# Swaps in a minibinder against a lipocalin-like protein

A methionine lay exposed on a strand of the target, a lipocalin-like domain-containing protein from Hyphomicrobiales, with hydrophobic side chains from a 93-residue minibinder gathered around it. All structures and effects on binding described here were computed, not measured.

Target sequence: MTDSLTGVWHGTYVQPQVGMVTFLATLIESGGALGGNVTEPCIMRDCPLRTHNASIAGHRSGSAVSFVKRYEPSGCGYDTVFYEGLVNAEVTEIDGRWRLPGTTLSGTFLMVRSTKTAEAIATEKRAKESAR

Starting binder sequence: SLEELIERAKEAIKAFLNEDFDKAIEIIEELLKKYPDEELIALANFKIAIKEIKERGSPRFIEKLKEKMRRGLFMGLTVAGVEIDVENVEESQ

The predicted pose of the binder on its target:
């Protein structure tokens, strides 16, 4: 019963020529179904947004996970990304690859379970913004 | 020169691997100023990633990311068309 993916995850993905992008994901697993959301910095040089938000929908079977990340419409960046990966035995790491549908673009990603909750992270972010 | 750009970029990666995040950021900022015409997109994004990792990265996240980078399984830093491998960074320094 300790093998649920539900929780907050810190992640990175790597795209050739674009490099490394970090993100924060909140996952919810129920009955093999995965849902959730992702926040990541905008990586486009001319993009006016500072962050992108995306939804996650997919499934888990044993150690295998498969999900789609759909960015909110922004005029920048990609619309939909497919992810496939493997969960480690401790259910603290997801490691795998992403790909863009209809293209040959693909890369790697890593997600590691965070000890912080989404609420604690949001509170910390607001405190830092107030200190400016 | 291209060789100086690549060598200095390797120094930024080495600083990151030693968890000297401020040094890594400083080197990258220096390179972005010195080579404005080179479209150093991966370095600019690496800087953003390092800042996020410094501010929000857990020790477990940082250690796992570094492990993947050292094994060449999670390295996508391309500078001026040259892919930089973490293994080569540690061997050259």
């Amino acid at each position: 019963m300790t093998d649920s993916l539900t929780g907050v995850w810190h992640g990175t993905y790597v795209q050739p020529q674009v490099g490394m992008v970090t993100f924060l994901a909140t996952l919810i697993e129920s009955g093999g179904a995965l849902g959730g959301n992702v926040t990541e910095p905008c990586i486009m040089r001319d993009c006016p947004l500072r962050t992108h938000n995306a939804s996650i929908a997919g499934h888990r079977s044993g150690s295998a996970v498969s999900f789609v990340k759909r960015y909110e419409p922004s005029g920048c960046g990609y619309d939909t990304v497919f992810y496939e990966g493997l969960v480690n035995a401790e259910v603290t790491e997801i490691d795998g690859r992403w790909r863009l549908p209809g293209t040959t673009l693909s890369g790697t990603f890593l997600m590691v379970r965070s000890t912080k909750t989404a609420e604690a992270i949001a509170t910390e972010k607001r405190a830092k913004e107030s200190a400016r | 020169s291209l060789e100086e750009l690549i060598e200095r970029a390797k120094e930024a990666i080495k600083a990151f691997l030693n968890e000297d995040f401020d040094k890594a950021i400083e080197i990258i900022e220096e390179l972005l100023k010195k080579y404005p015409d080179e479209e150093l997109i991966a370095l600019a994004n690496f800087k953003i990633a390092i800042k996020e990792i410094k501010e929000r990265g857990s020790p477990r996240f940082i250690e796992k990311l570094k492990e993947k980078m050292r094994r060449g399984l999670f390295m996508g830093l391309t500078v001026a068309g040259v892919e930089i491998d973490v293994e080569n960074v540690e061997e050259s320094q």

Each mutant was built on the working design, meaning the best binder up to that point, and only improvements were carried forward.

## D37E

Binder Asp37, in helix 3, had no steady contact with the target. According to the prediction, D37E made the binder no better or worse at holding on. The longer side chain formed a salt bridge with target Arg45, without evident benefit in this design.

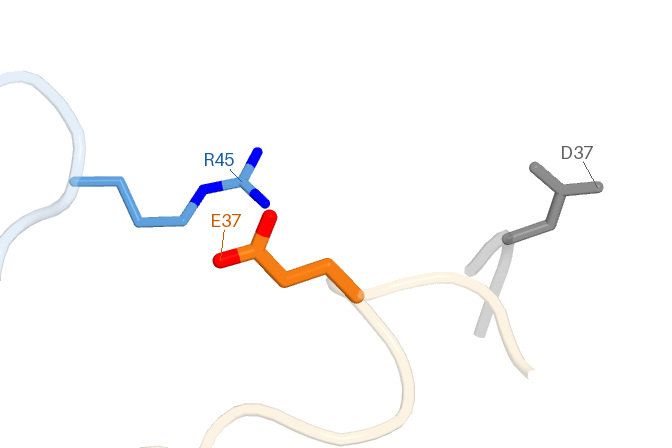
D37E beside target Arg45, with the old binder laid onto the new pose, the old side chain gray, the new one orange and the target residue blue. Here and below, any dashes link polar atoms that lie close in one sampled model; the description keeps to bonds found in a majority of the models.

## E52Y and F74I

Binder Glu52, in helix 3, grazed target Thr22, while loop residue Phe74 lay against target Thr12, Tyr13, Val14, Met20, Thr108 and Phe109. The paired swaps presumably made the binder far inferior to the working design. No reliable pose emerged. Isoleucine may have covered the ring's broad patch poorly, but neither swap was tested alone.

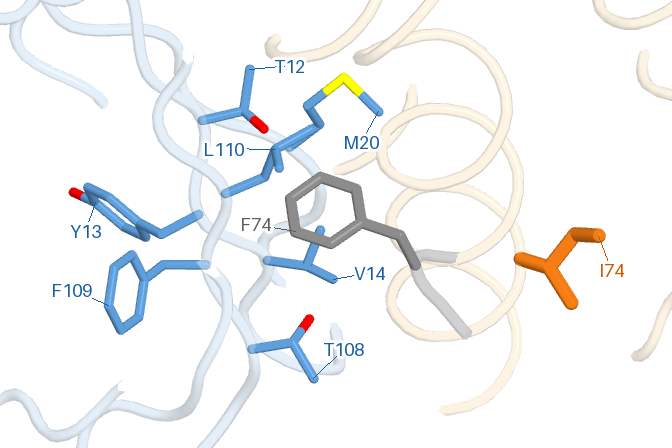
F74I laid onto the earlier pose, near target Thr12, Val14, Met20 and Phe109.

## R60E

Binder Arg60, in helix 4, rested against target Val112. Judged against the working design, the R60E mutant's modelled hold was neither firmer nor looser. Glutamate only brushed Val112, suggesting that the arginine's packing contributed little.

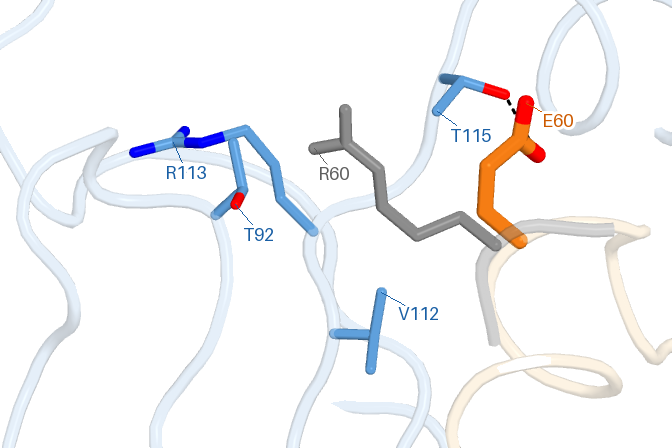
R60E with target Thr92, Val112, Arg113 and Thr115.

## F61S

Binder Phe61, in helix 4, covered target His10, Gly11, Thr12 and Val112. Following F61S, the binder was expected to bind far less tightly, and it could not be placed with confidence. Having no side chain, Gly11 probably left room for a flat ring that serine could not replace.

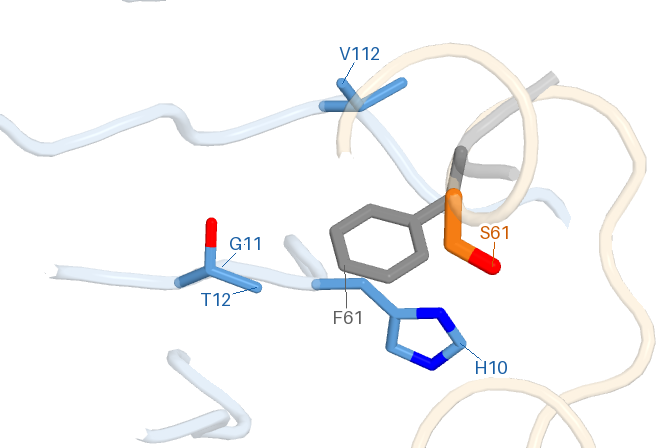
F61S laid onto the earlier pose, with target His10, Gly11, Thr12 and Val112.

## L73F

Binder loop residue Leu73 made only glancing contact with target Thr108. L73F left predicted binding essentially unchanged. Phe73 hydrogen-bonded to Thr108 through its backbone, but the ring apparently added nothing useful.

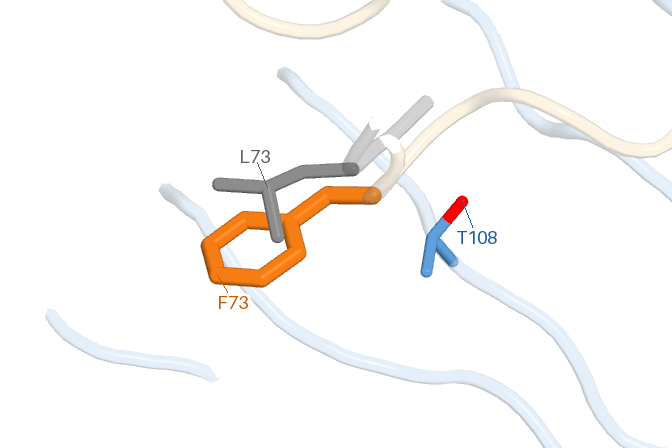
L73F beside target Thr108.

## D37E and V86F

Neither binder Asp37 nor loop residue Val86 touched the target steadily. According to the prediction, the two swaps made the binder better at holding the target, and both entered the working design.

Glu37 paired with target Arg45, and Phe86 settled against target Val14 and Met20. Binder Thr78, in strand 1, gained a backbone-to-backbone hydrogen bond with target Pro16 and a hydrogen bond to Gln17. The ring plausibly extended the hydrophobic cover. D37E alone had been neutral, but V86F was never tested separately, so the gain may have needed both.

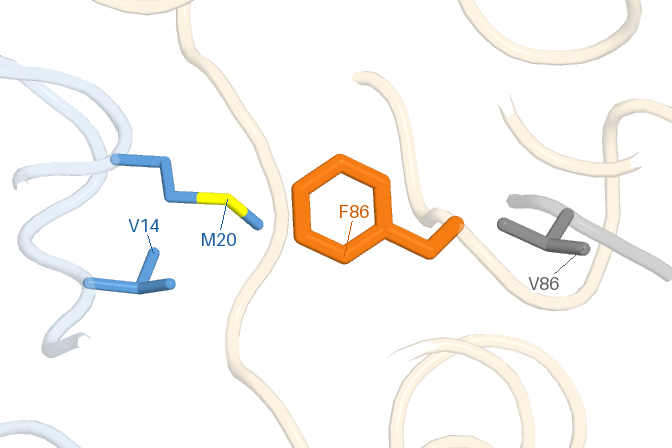
V86F with target Val14 and Met20.

## R60T

Binder Arg60 now had a hydrogen bond to target Thr92 and a salt bridge with Glu93, besides touching Val112. R60T presumably left the binder on par with the working design. Threonine merely skimmed Val112, so those polar links seemed dispensable, perhaps because water could replace them.

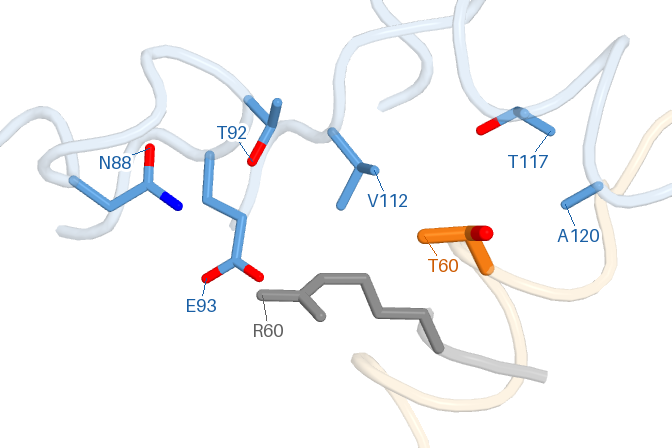
R60T near target Thr92, Glu93 and Val112.

## A49G

Binder Ala49, in helix 3, pressed its methyl group against target Met20. The A49G mutant's computed hold was looser than the working design's. Glycine scarcely reached target Met20 and Thr22, and binder Phe86 lost contact with target Val14. Removing the methyl probably cost both packing and helix stability.

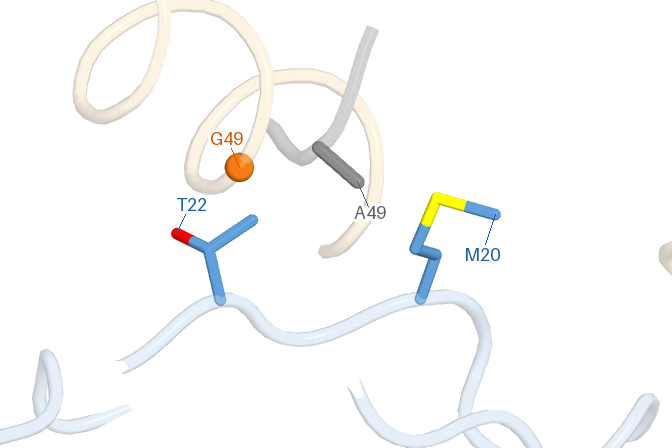
A49G with target Met20 and Thr22.

## S58D

Binder Ser58, in the loop between helices 3 and 4, lightly touched target His10. Following S58D, the binder was expected to bind more tightly, and the swap was kept. Asp58 lay against His10 and hydrogen-bonded to the backbone and side chain of target Thr115, while binder Arg60 bonded to the backbone of target Arg113. The short carboxylate, a good hydrogen-bond acceptor, likely tied the two loops together.

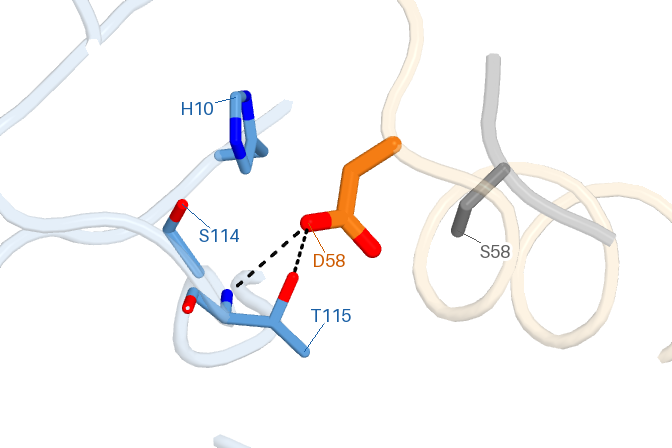
S58D with target His10, Ser114 and Thr115.

## K64W and T78W

Binder Lys64, in helix 4, formed a salt bridge with target Glu93 and leaned on Val112, while binder Thr78 bonded to target Pro16 and Gln17. Together the swaps greatly weakened predicted binding, leaving no trustworthy pose. Lost polar partners or crowding by the large indole rings could explain this, though the blame could not be divided.

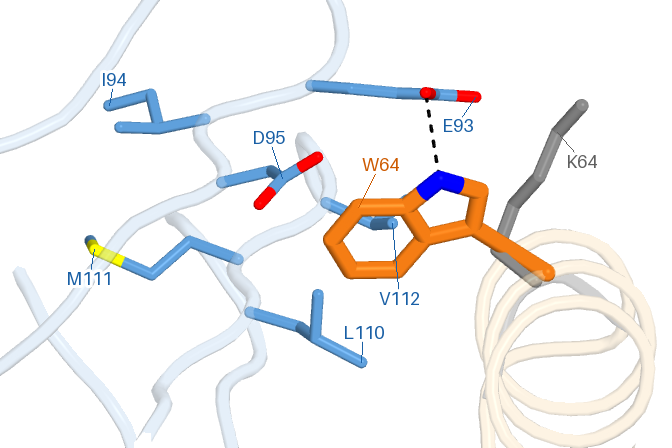
K64W near target Glu93, Asp95, Leu110 and Val112.

## L73G

Binder Leu73 still only grazed target Thr108. L73G presumably made the binder superior to the working design, and the swap was carried forward. Gly73 itself hardly met the target, but neighbouring Phe74 gained a backbone hydrogen bond to Thr108. Binder Lys68 and Phe86 also gained packing against target Asp95 and Val14, respectively. Shedding a bulky side chain, which L73F had not done, may have let the loop settle.

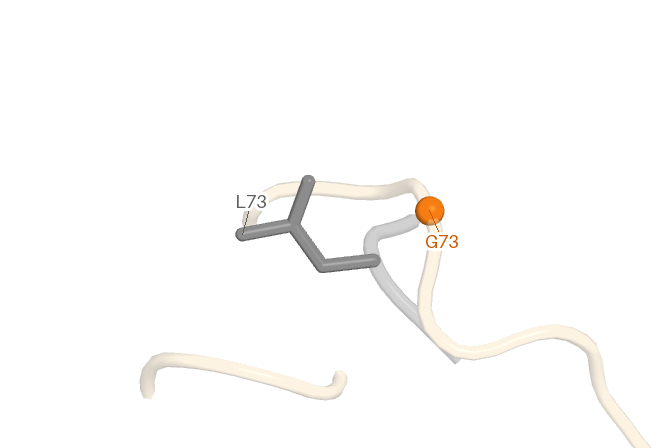
L73G, with no target residue close enough to be drawn.

## M75Y

Binder loop residue Met75 nestled against target Pro16, Gly107 and Thr108. Judged against the working design, the M75Y mutant's modelled hold was much looser. Tyrosine lay on target Val14 and Met20 instead, and binder Asp58 lost hydrogen bonds to target Ser114 and the Thr115 backbone. The rigid ring probably could not occupy the flexible methionine's place and shifted the wider interface.

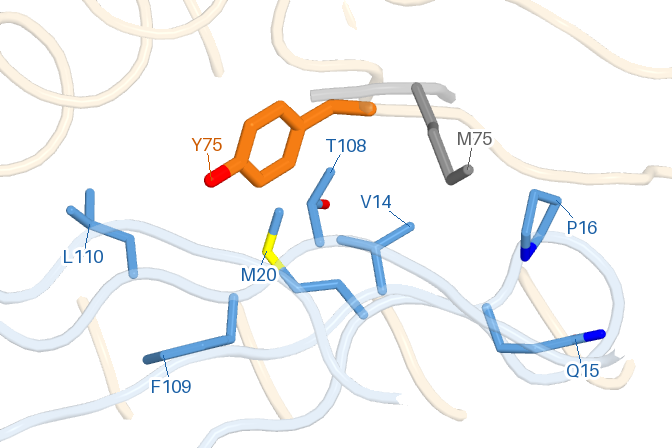
M75Y near target Val14, Pro16, Met20 and Thr108.

## A44S

Binder Ala44, in helix 3, had no lasting target contact. Following A44S, the binder was expected to bind about as tightly as the working design. Serine found no partner either, which likely explained the tolerance.

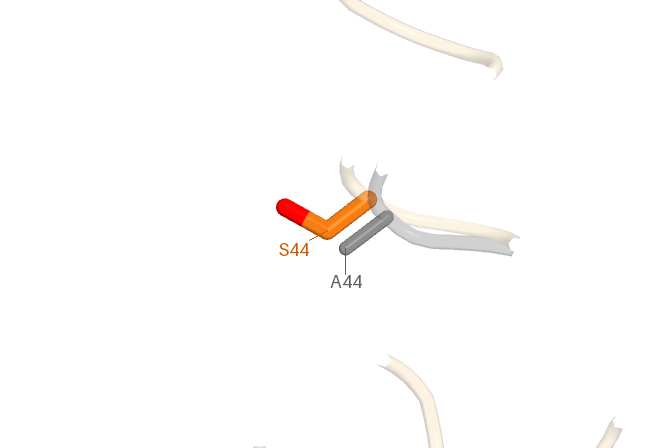
A44S, with no target residue near enough to show.

## L65W and E83F

Binder Leu65, in helix 4, touched target Thr12 and Met20, and binder Glu83, in strand 2, touched target Pro16. The pair of swaps sharply weakened computed binding. Phe83 stayed on Pro16, but Trp65 left Met20 and spread across target Thr12, Val14, Thr108, Phe109 and Leu110. Binder Asp58 lost its hydrogen bonds to the target loop. Tryptophan may have wedged helix 4 out of position, although its effect was not isolated.

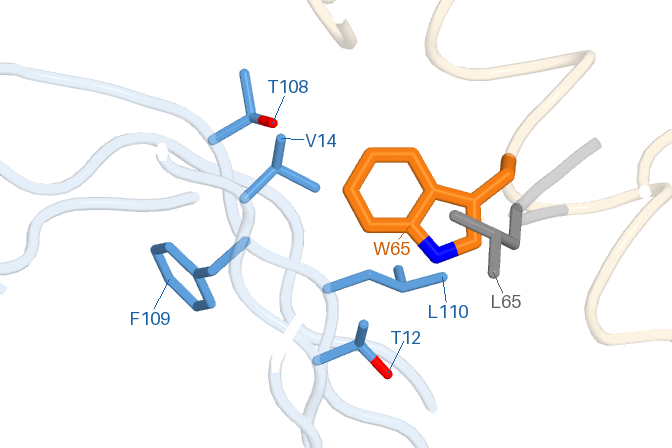
L65W with target Thr12, Val14, Thr108, Phe109 and Leu110, the old binder laid onto the new pose.

## E37D

Binder Glu37 lay along target Arg45 and formed a salt bridge with it. According to the prediction, E37D made the binder much worse at holding the target. Aspartate kept the charge but lost the contact, presumably for lack of reach. Binder Asp58 also lost its bond to target Ser114, and binder Glu67 came near the like-charged target Glu93. Since D37E had been neutral in the starting binder, the value of that reach apparently depended on the other swaps.

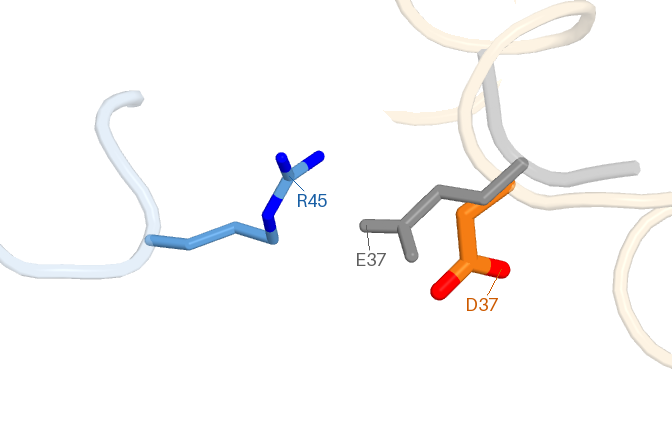
E37D beside target Arg45.

## G73S

Binder Gly73 made marginal contact with target Thr108. G73S presumably left the binder on par with the working design, so glycine stayed. Serine was just as peripheral, and binder Phe74 lost its backbone bond to Thr108. Small size, more than that bond or glycine's special flexibility, seemed to explain the preference at this position.

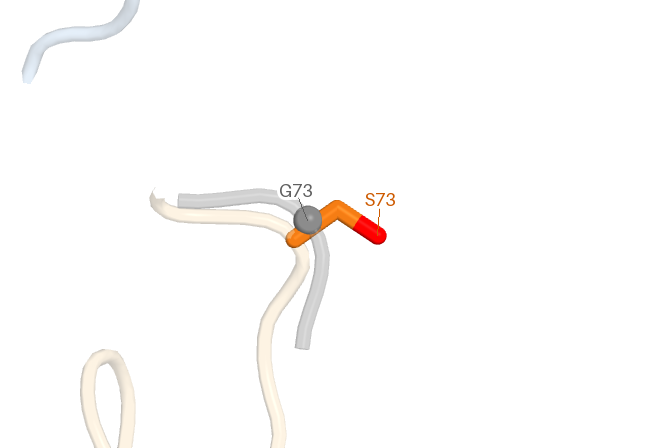
G73S, with no target residue within drawing range.

## E7K and E83I

Binder Glu7, in helix 1, had no steady target contact, while binder Glu83 rested on target Pro16. The double mutant's predicted hold was far looser than the working design's. Neither new side chain engaged the target, and binder Asp58 lost packing and a hydrogen bond at target Thr115. The contacts did not clearly explain so large a drop or show which swap caused it.

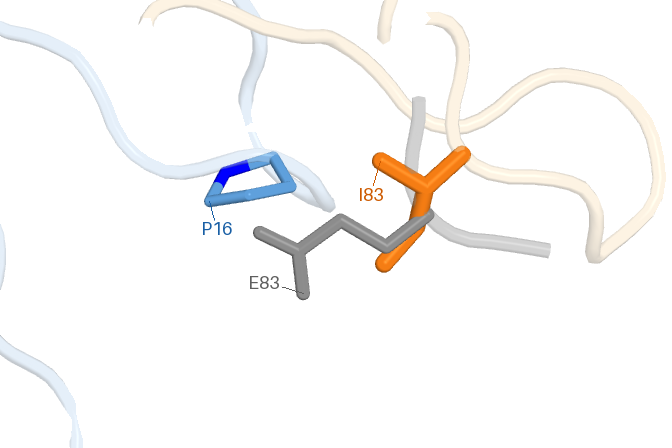
E83I beside target Pro16.

## D58Y

Binder Asp58 touched target His10 and hydrogen-bonded to Ser114 and Thr115. Following D58Y, the binder was expected to bind far less tightly. Tyrosine lay against target His10, Thr22 and Val112 and bonded to the Gly11 backbone, while binder Arg60 lost its bond to target Arg113. These new strand contacts apparently could not make up for releasing the target loop.

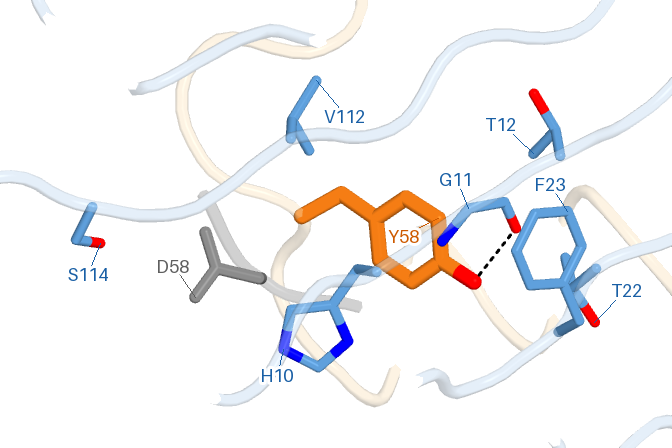
D58Y near target His10, Gly11, Thr22, Val112 and Ser114.

## G76A

Binder Gly76, in strand 1, skimmed target Val14, Gln15 and Pro16. G76A weakened modelled binding. Alanine made the same faint contacts, but binder Met75 moved from target Pro16 and Gly107 toward Val14 and Met20, and binder Met69 lost Met20. The added methyl may have altered the backbone shape that positioned Met75.

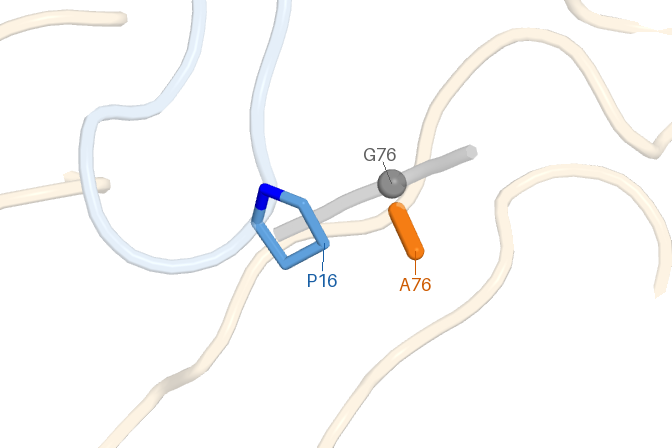
G76A beside target Pro16.

## D37E, S58D, L73G and V86F together

The best design overall was the L73G mutant, which also carried D37E, S58D and V86F. It was predicted to bind far better than the starting binder, with a confidently modelled interface.

Final binder sequence: SLEELIERAKEAIKAFLNEDFDKAIEIIEELLKKYPEEELIALANFKIAIKEIKERGDPRFIEKLKEKMRRGGFMGLTVAGVEIDFENVEESQ

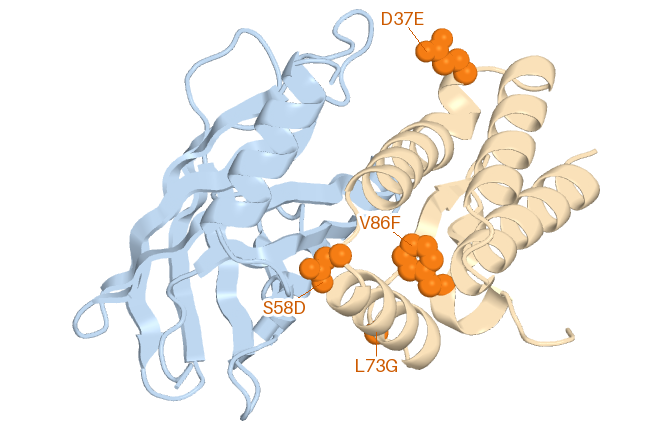
The whole final complex, with the target pale blue, the binder pale orange and the side chains that differ from the start as orange spheres.

The predictions favored close hydrophobic cover of the target's strands. Binder Phe61 supplied a ring over target Gly11, Phe74 spanned the patch around target Thr12 and Phe109, and binder Phe46, Ala49, Leu65, Met69 and Phe86 surrounded target Met20.

Around this core, they favored polar side chains of suitable length: glutamate at binder position 37 for target Arg45, and aspartate at 58 for target Ser114 and Thr115. The best design also kept binder Lys64 and Lys68 opposite target Glu93 and Asp95, and binder Thr78 along target Pro16 and Gln17. The binder fared best with a small residue at 73, methionine at 75 and glycine at 76, while positions 44 and 60 tolerated the swaps tried.

The models argued against trimming binder positions 37, 49 or 61, and against putting large rings where smaller residues already fitted, as at 58 and 75. New contacts there came at the expense of existing ones.